# Nanobody design against a RelE/ParE family toxin

The target was a RelE/ParE family toxin from a type II toxin-antitoxin system of the DPANN group, possibly a single domain of it. The site combined a helical surface, where charged and hydrophobic side chains mingle, with a strand near the N-terminus.

Target sequence: MPYKVFFTHTFEKKLAKSEKSFQIRVDKILDRLMENPFTGKPLDVPWFREKKLGKQRIYFLVYEELKSVYLVNLSEKKDQQAIINSIRLLLDIYKKEIKELLKKKI

Starting nanobody (VHH) sequence: QVQLVETGGGLVQPGGSLKLSCAASGSISVFFRMGWYRQAPGKQRELVATMLRSGAIDSEDSVKGRFTISRDNAKNTVYLQMNSLKPEDTAVYYCNARRLSGISSDYWGQGTQVTVSS

Structure prediction before any mutation:
């Protein structure tokens, strides 16, 4: 059964402001994430990952037990460390959010 | 939930034209992407052309310049104008829609057969 892919409001807002070519790249990577989300590079742990898409990076969390992927942010390389640090502070919040989103799916 | 219905397929001679329509049962403004895929006998399903809500278009190289994707939001319909058709375009054409409102969800039509033969 493929993974369900979710987006934070932050990711959605940044994606909407991005170049159209980047939006197409994100659309294409969704298929890969649904099939096998362990793509790109792990950030300290296997379930917190980044994927480089041109000059931008997407950051996502893999919840294997929930069969879910949560795209939480994106940035250029210059902002990478600041974004990673902010994601680490929000891990519990993201997990609660995705559980709530899964309940609404039913 | 949302149903997608394709029309416009059929038998056409090489060099001919067809226009496919995909009507949605609800508003298409909720979708991040709509578009067309095709599957020929013995082959994997492949992208033909997609249009993002932003208007960004992606299409397979072999159809560029021959196929044009468009949409009419008022009619909740997406179109594929297919010109200069070749036998290699013979396939079942599927309408697809992708929603990204907190979750990514794909919806598929039943498909419409396009046959290009003399």
């Amino acid at each position: 059964m493929p993974y369900k892919v979710f987006f934070t409001h932050t990711f959605e807002k940044k994606l909407a402001k991005s170049e159209k070519s980047f939006q197409i790249r994100v659309d294409k990577i969704l298929d890969r994430l649904m099939e096998n989300p362990f793509t790109g590079k792990p950030l300290d742990v296997p379930w917190f990952r980044e994927k480089k898409l041109g000059k931008q990076r997407i950051y996502f969390l893999v919840y294997e037990e929930l069969k879910s992927v949560y795209l939480v942010n994106l940035s250029e390389k210059k902002d990478q460390q600041a974004i990673i640090n902010s994601i680490r502070l929000l891990l519990d919040i993201y997990k609660k959010e995705i559980k709530e989103l899964l309940k609404k799916k039913i | 939930q949302v149903q997608l219905v394709e029309t416009g397929g059929g038998l056409v001679q090489p060099g001919g034209s067809l226009k496919l329509s995909c009507a949605a049962s609800g508003s298409i403004s909720v979708f991040f992407r709509m578009g067309w895929y095709r599957q020929a006998p013995g082959k994997q399903r492949e992208l033909v052309a997609t249009m993002l809500r932003s208007g960004a278009i992606d299409s397979e190289d072999s159809v560029k310049g021959r196929f044009t994707i468009s949409r009419d939001n008022a009619k909740n319909t997406v179109y594929l104008q297919m010109n200069s058709l070749k036998p290699e375009d013979t396939a079942v054409y599927y309408c697809n829609a992708r929603r990204l409102s907190g979750i990514s969800s794909d919806y598929w039509g039943q498909g419409t057969q396009v046959t290009v033969s003399s």

Residues are numbered sequentially along each chain, without an antibody numbering scheme. All structures and binding effects here were computed, not measured.

In the starting model, the binder's CDR1 residues Phe32 and Arg33 met target Asp27, while CDR2 lay against target Lys20, Gln23, Ile24 and Lys28. In CDR3, Arg98 paired with target Asp27 and Asp31, Leu100 rested on target Phe7 and Leu30, and Ser104 touched target Val5. Each step edited the binder and was compared with the running best, initially this design.

## Step 1: Phe32Leu/Ser54Asp/Asp58Trp/Arg98Gln

Predicted affinity fell sharply, and the variant could not be placed reliably on the toxin. Binder Arg98 had formed salt bridges with target Asp27 and Asp31, which neutral glutamine cannot do. The other edits replaced side chains touching target Leu15, Gln23 and Lys28, so no single cause could be assigned.

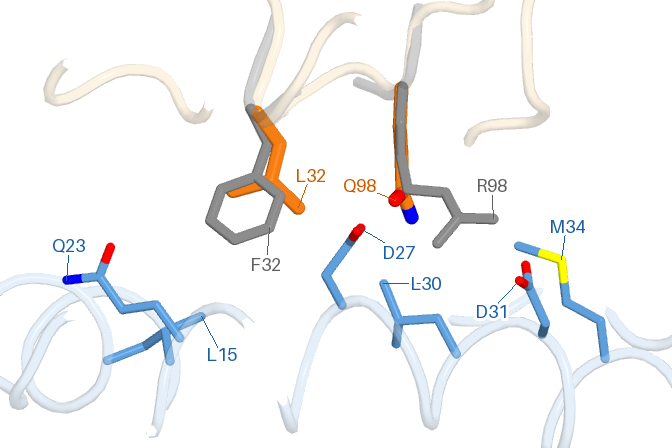
Phe32Leu and Arg98Gln laid onto the earlier pose near target Leu15, Asp27 and Asp31, with old side chains gray, new ones orange and target residues blue. Throughout, dashed lines are the polar contacts of just the one model drawn; the discussion ignores those that don't recur across predictions.

## Step 2: Arg33Pro/Leu52Ala/Ser104Gln/Asp106Tyr

This variant was expected to be a much weaker binder, and its orientation was uncertain. Proline removed the charge that binder Arg33 had offered target Asp27, while alanine shortened a side chain that had covered target Gln23, Ile24 and Asp27. Either may have mattered, as may the CDR3 edits.

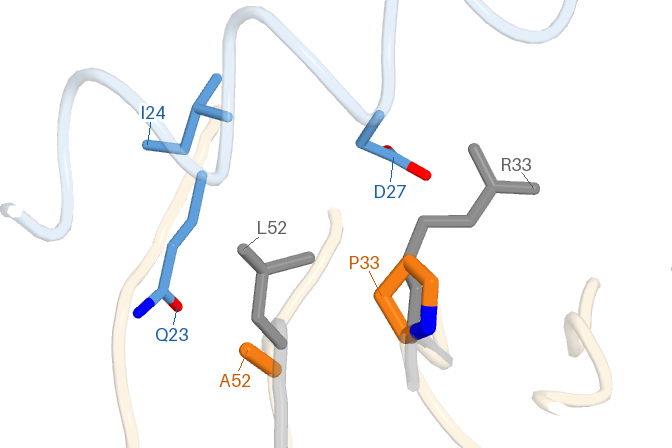
Leu52Ala and Arg33Pro overlaid on the earlier pose beside target Gln23, Ile24 and Asp27.

## Step 3: Phe32Tyr

Phe32Tyr was predicted to weaken binding. The ring kept its contact with target Asp27 but traded Leu15 for Phe7 and Leu30, and binder Arg98 lost its hydrogen bond to the Asp27 backbone. The added hydroxyl probably fitted poorly against this hydrophobic patch, shifting the ring and disturbing its neighbor.

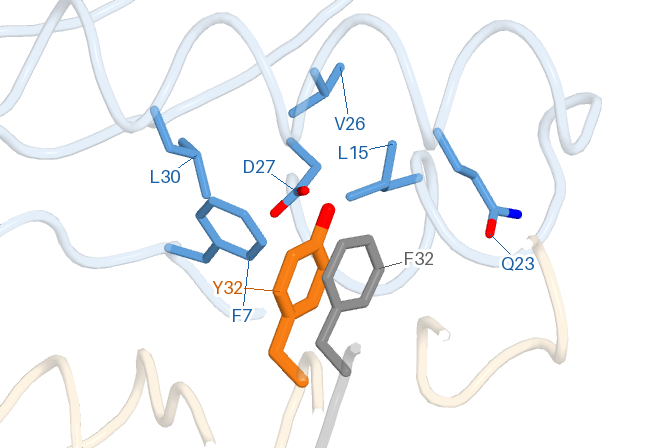
Phe32Tyr among target Phe7, Leu15, Asp27 and Leu30.

## Step 4: Arg33Tyr/Ala56Ile/Asp58Glu/Ser105Pro

Predicted binding was far weaker, with no dependable model of the complex. Binder position 33 again lost the charge that had paired with target Asp27. Isoleucine also added bulk where Ala56 had sat against target Lys20 and Ile24, and proline constrained CDR3. These effects could not be separated.

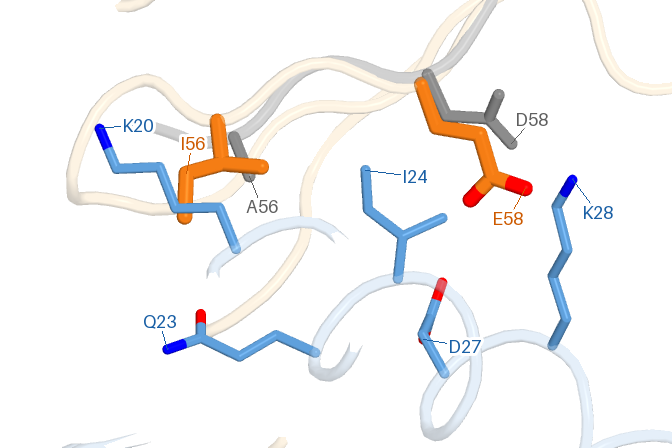
Ala56Ile and Asp58Glu placed on the earlier pose near target Lys20, Ile24 and Lys28.

## Step 5: Phe32Leu/Leu52Ile/Ser104Arg/Asp106Leu

These edits brought a steep fall in predicted affinity and left the binding mode unresolved. The binder gave up the aromatic ring beside target Leu15 and gained a long, charged side chain where Ser104 had touched target Val5. Both were plausible liabilities, but neither was isolated.

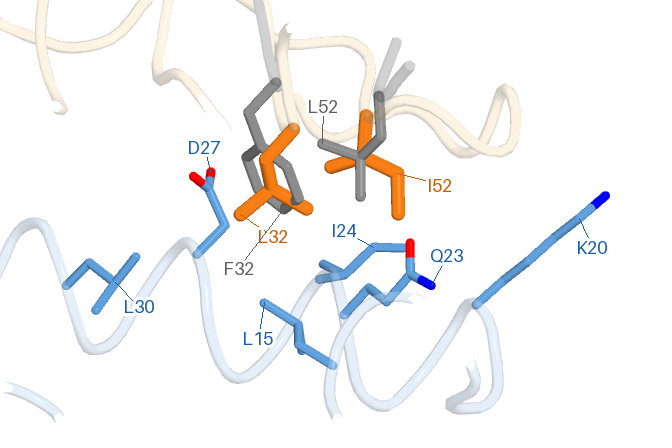
Phe32Leu and Leu52Ile near target Leu15, Gln23, Ile24 and Asp27.

## Step 6: Asp58Met/Ser105Trp

Predicted affinity was essentially unchanged. Binder Met58 lay against target Ile24 and Lys28 in place of the aspartate's salt bridge to Lys28, suggesting that this charge pair was dispensable. Trp105 found no consistent partner, and the edits were not kept.

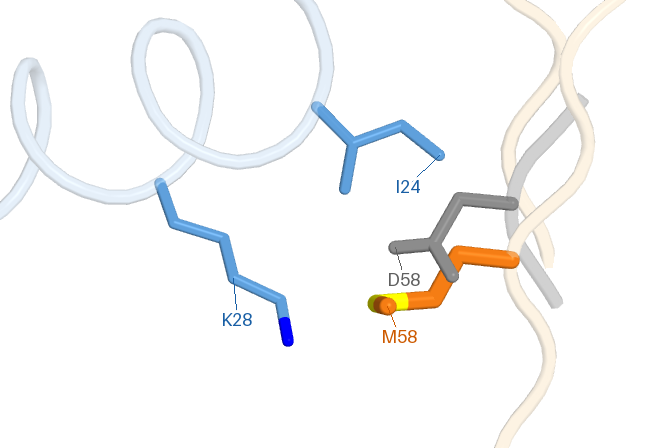
Asp58Met beside target Ile24 and Lys28.

## Step 7: Asp58Val/Arg98Lys/Ser101Arg/Asp106Leu

The variant was expected to be a weaker binder. Binder Lys98 preserved arginine's salt bridges to target Asp27 and Asp31 but no longer touched Leu30. Val58 kept contact with target Ile24 without pairing with Lys28, Arg101 only grazed the target, and Leu106 reached target Met34. Keeping the charge at position 98 may have preserved the pose, but the source of the decline was unclear.

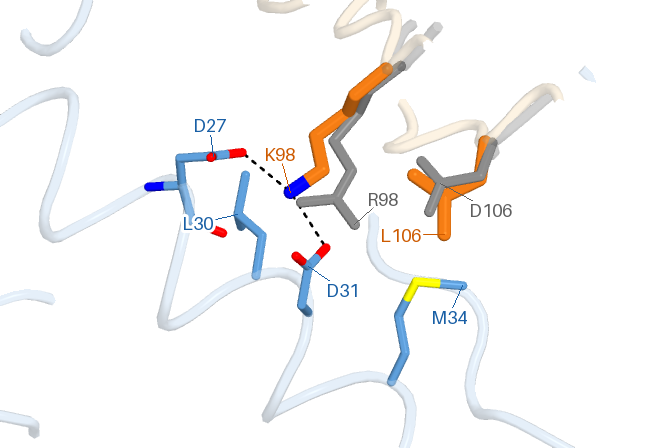
Arg98Lys and Asp106Leu near target Asp27, Leu30, Asp31 and Met34.

## Step 8: Arg33Val

Arg33Val alone was predicted to weaken binding severely, and no convincing pose remained. Short, neutral valine cannot reproduce arginine's salt bridge to target Asp27. This suggested that binder position 33 needed both reach and positive charge, consistent with the proline and tyrosine variants.

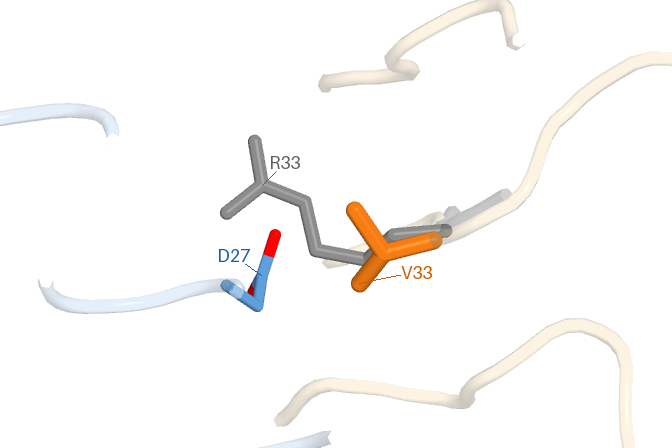
Arg33Val superimposed on the earlier pose beside target Asp27.

## Step 9: Ala56Ser/Asp58Leu

Predicted affinity rose, and this pair became the running best. The contacts did not readily explain why: binder Ser56 only brushed target Lys20, and Leu58 made slight contact with Ile24 and Lys28 in place of the old packing and salt bridge. Elsewhere, binder Ser104 gained contact with target Phe7, while Leu52 lost Gln23 and Asp27.

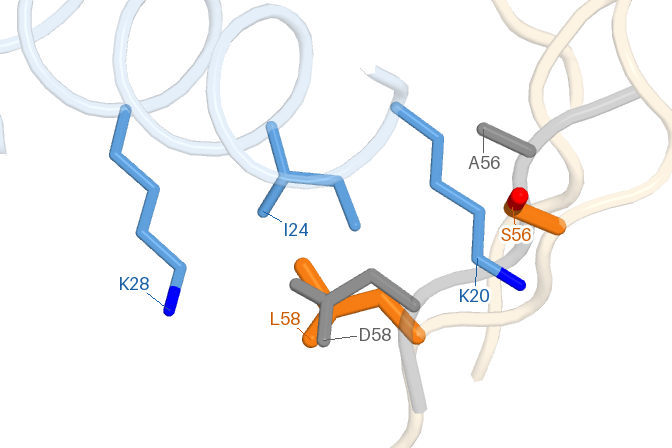
Asp58Leu and Ala56Ser near target Lys20, Ile24 and Lys28.

## Step 10: Ser104Leu

With Ser104Leu, predicted binding was much stronger, and the edit was carried forward. Binder Ser104 had made a main-chain hydrogen bond with target Val5 and touched Phe7. Leucine kept that bond and packed against Val5, Phe7, Leu30 and Met34. It probably filled a hydrophobic pocket between strand and helix that serine had left largely empty, outweighing the loss of binder Arg98's contact with Leu30.

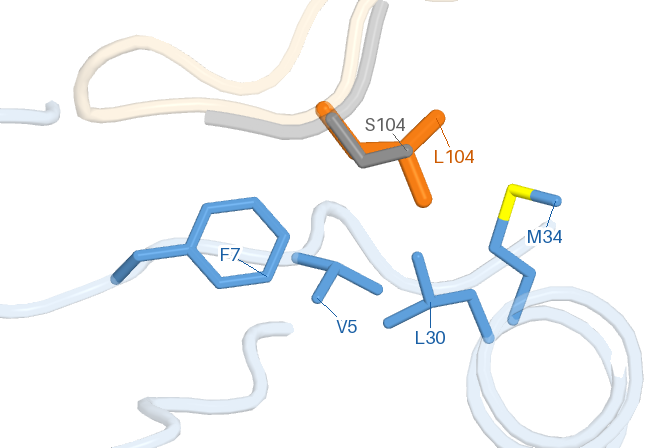
Ser104Leu among target Val5, Phe7, Leu30 and Met34.

## Step 11: Arg53Lys

Arg53Lys left predicted affinity about where it was. Neither side chain at this CDR2 position made lasting contact with the target, and the charge was conserved. The running best stayed the same.

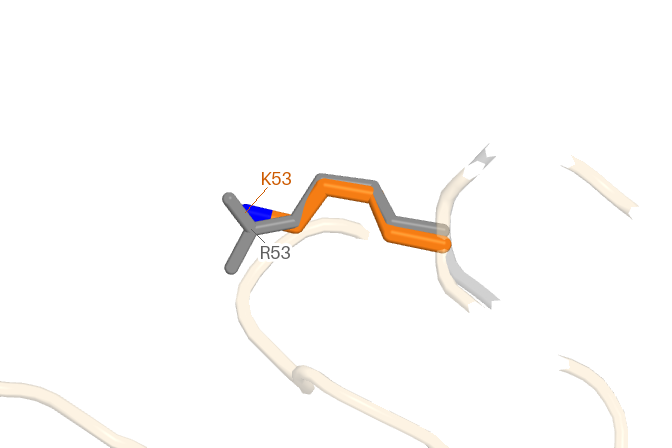
Arg53Lys, with no target residue close enough to be drawn.

## Step 12: Ser56Ala/Ser101Asn

Predicted binding held level, and the pair was not adopted. Restoring binder Ala56 added contact with target Ile24 alongside Lys20, and Ser54 regained its hydrogen bond to target Gln23. Asn101, like serine, only skimmed target Glu12. The extra contacts brought no evident benefit.

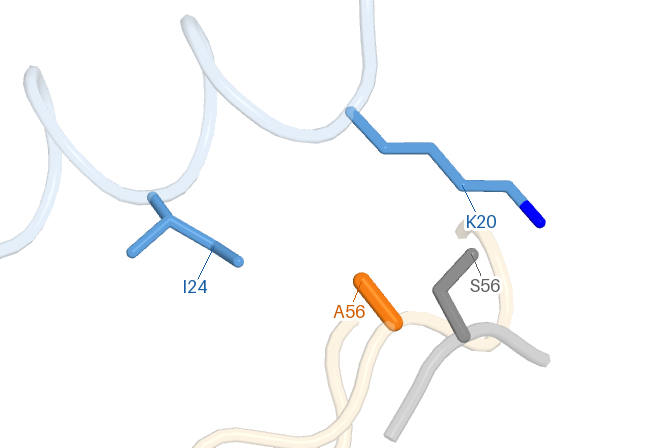
Ser56Ala beside target Lys20 and Ile24.

## Step 13: Phe32Lys

Phe32Lys caused a large drop in predicted affinity. The binder's phenylalanine had lain against target Leu15, Gln23 and Asp27, whereas lysine made no stable contact despite the nearby acid. Together with the tyrosine result, this suggested a position suited to a nonpolar ring.

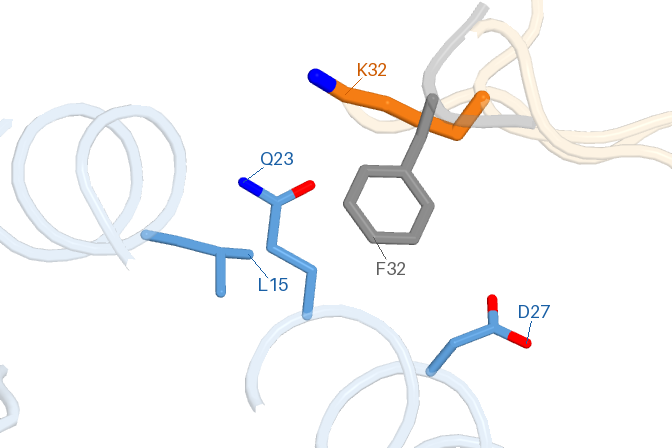
Phe32Lys near target Leu15, Gln23 and Asp27.

## Step 14: Arg33Lys/Arg53Lys/Ser56Ala/Ser101Asn

This combination was predicted to strengthen binding and became the running best. Binder Lys33 kept arginine's packing and salt bridge with target Asp27. Ala56 again reached target Ile24 and Ser54 bonded to Gln23, while Lys53 and Asn101 remained peripheral.

The edits other than Arg33Lys had made little difference in steps 11 and 12, which pointed toward Lys33. It was never tested alone, however, and its contacts showed no new advantage, so a joint effect remained possible.

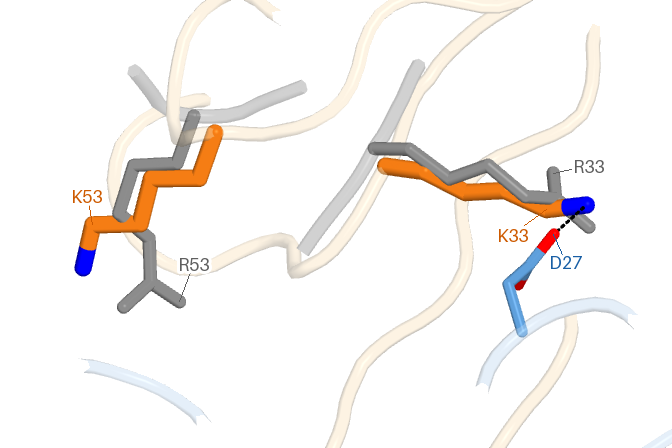
Arg33Lys and Arg53Lys, shown with target Asp27.

## Step 15: Leu58Met/Ile103Leu/Leu104Arg/Asp106Gln

Predicted affinity fell steeply, and the binder had no well-defined placement. Arginine put a charge where Leu104 had nestled among target Val5, Phe7, Leu30 and Met34, a likely but unproven cause. The other edits altered side chains touching target Lys28 and Phe6 and removed a negative charge near target Asp31.

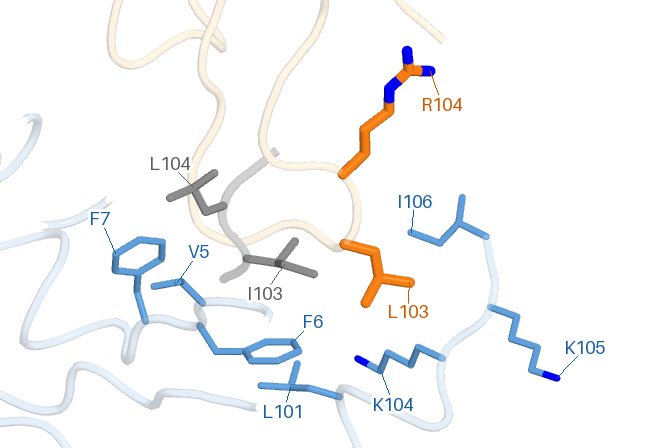
Ile103Leu and Leu104Arg laid onto the earlier pose near target Val5, Phe6 and Phe7.

## Step 16: Ser54Pro/Leu104Met

This pair was expected to give a weaker binder. Binder Pro54 could not make serine's hydrogen bond to target Gln23 and had only slight contact with Lys20, while Ala56 lost Ile24. Met104 retained all of leucine's partners. The contacts therefore implicated CDR2, although a poorer fit of methionine could not be excluded.

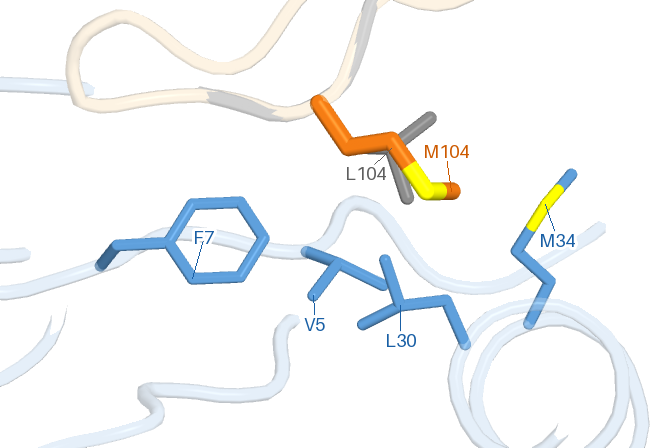
Leu104Met among target Val5, Phe7, Leu30 and Met34.

## Step 17: Ala56Thr/Arg98Val

Predicted binding was much weaker, and no trustworthy pose emerged. Valine could not replace binder Arg98's salt bridges to target Asp27 and Asp31 or its hydrogen bond to the Asp27 backbone. Threonine may also have crowded target Lys20 and Ile24, so the edits could not be judged separately.

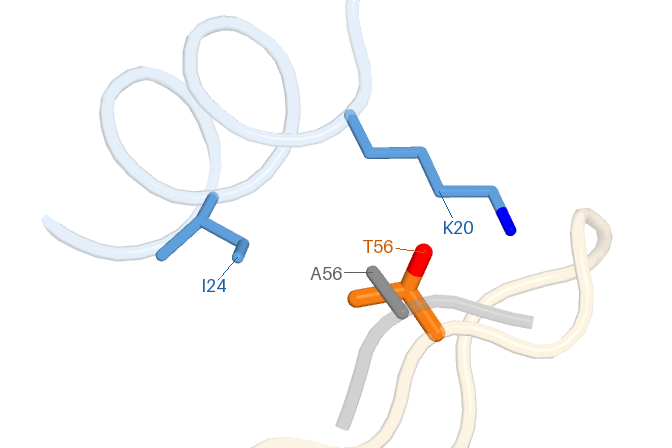
Ala56Thr beside target Lys20 and Ile24.

## The final design

The best design overall came from step 14 and differed from the start by Arg33Lys/Arg53Lys/Asp58Leu/Ser101Asn/Ser104Leu, position 56 having returned to alanine. Its predicted binding was far stronger than the starting design's, and its interface was modelled with confidence.

Final sequence: QVQLVETGGGLVQPGGSLKLSCAASGSISVFFKMGWYRQAPGKQRELVATMLKSGAILSEDSVKGRFTISRDNAKNTVYLQMNSLKPEDTAVYYCNARRLNGILSDYWGQGTQVTVSS

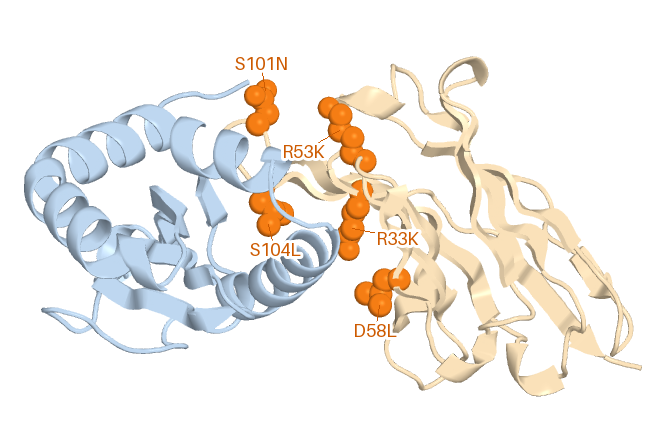
The final complex, with the target pale blue, the binder pale orange and side chains that differ from the start as orange spheres.

## What this target wants from a binder

The predictions favored hydrophobic filling of the pocket formed by target Val5, Phe7, Leu30 and Met34. Leucine at binder position 104 gave the clearest single gain, with Leu100 covering Phe7 and Leu30 alongside it. Main-chain hydrogen bonds from binder Gly102 to target Phe7 and from Leu104 to Val5 tied CDR3 to the strand, with Ile103 resting on target Phe6.

On the helix, they favored long, positive side chains facing target Asp27 and Asp31: lysine or arginine at binder position 33 and arginine at 98. Phenylalanine suited position 32. In CDR2, the preferred arrangement had Leu52 against target Gln23 and Ile24, Ser54 bonded to Gln23, a small residue at 56 and leucine at 58, with no need for a salt bridge to target Lys28.

The predictions argued against tyrosine or lysine at binder position 32 and against losing the positive charge at 33. Neutral residues at 98, large polar residues at 104, branched residues at 56 and proline at 54 also looked best avoided, though that evidence came only from combined edits.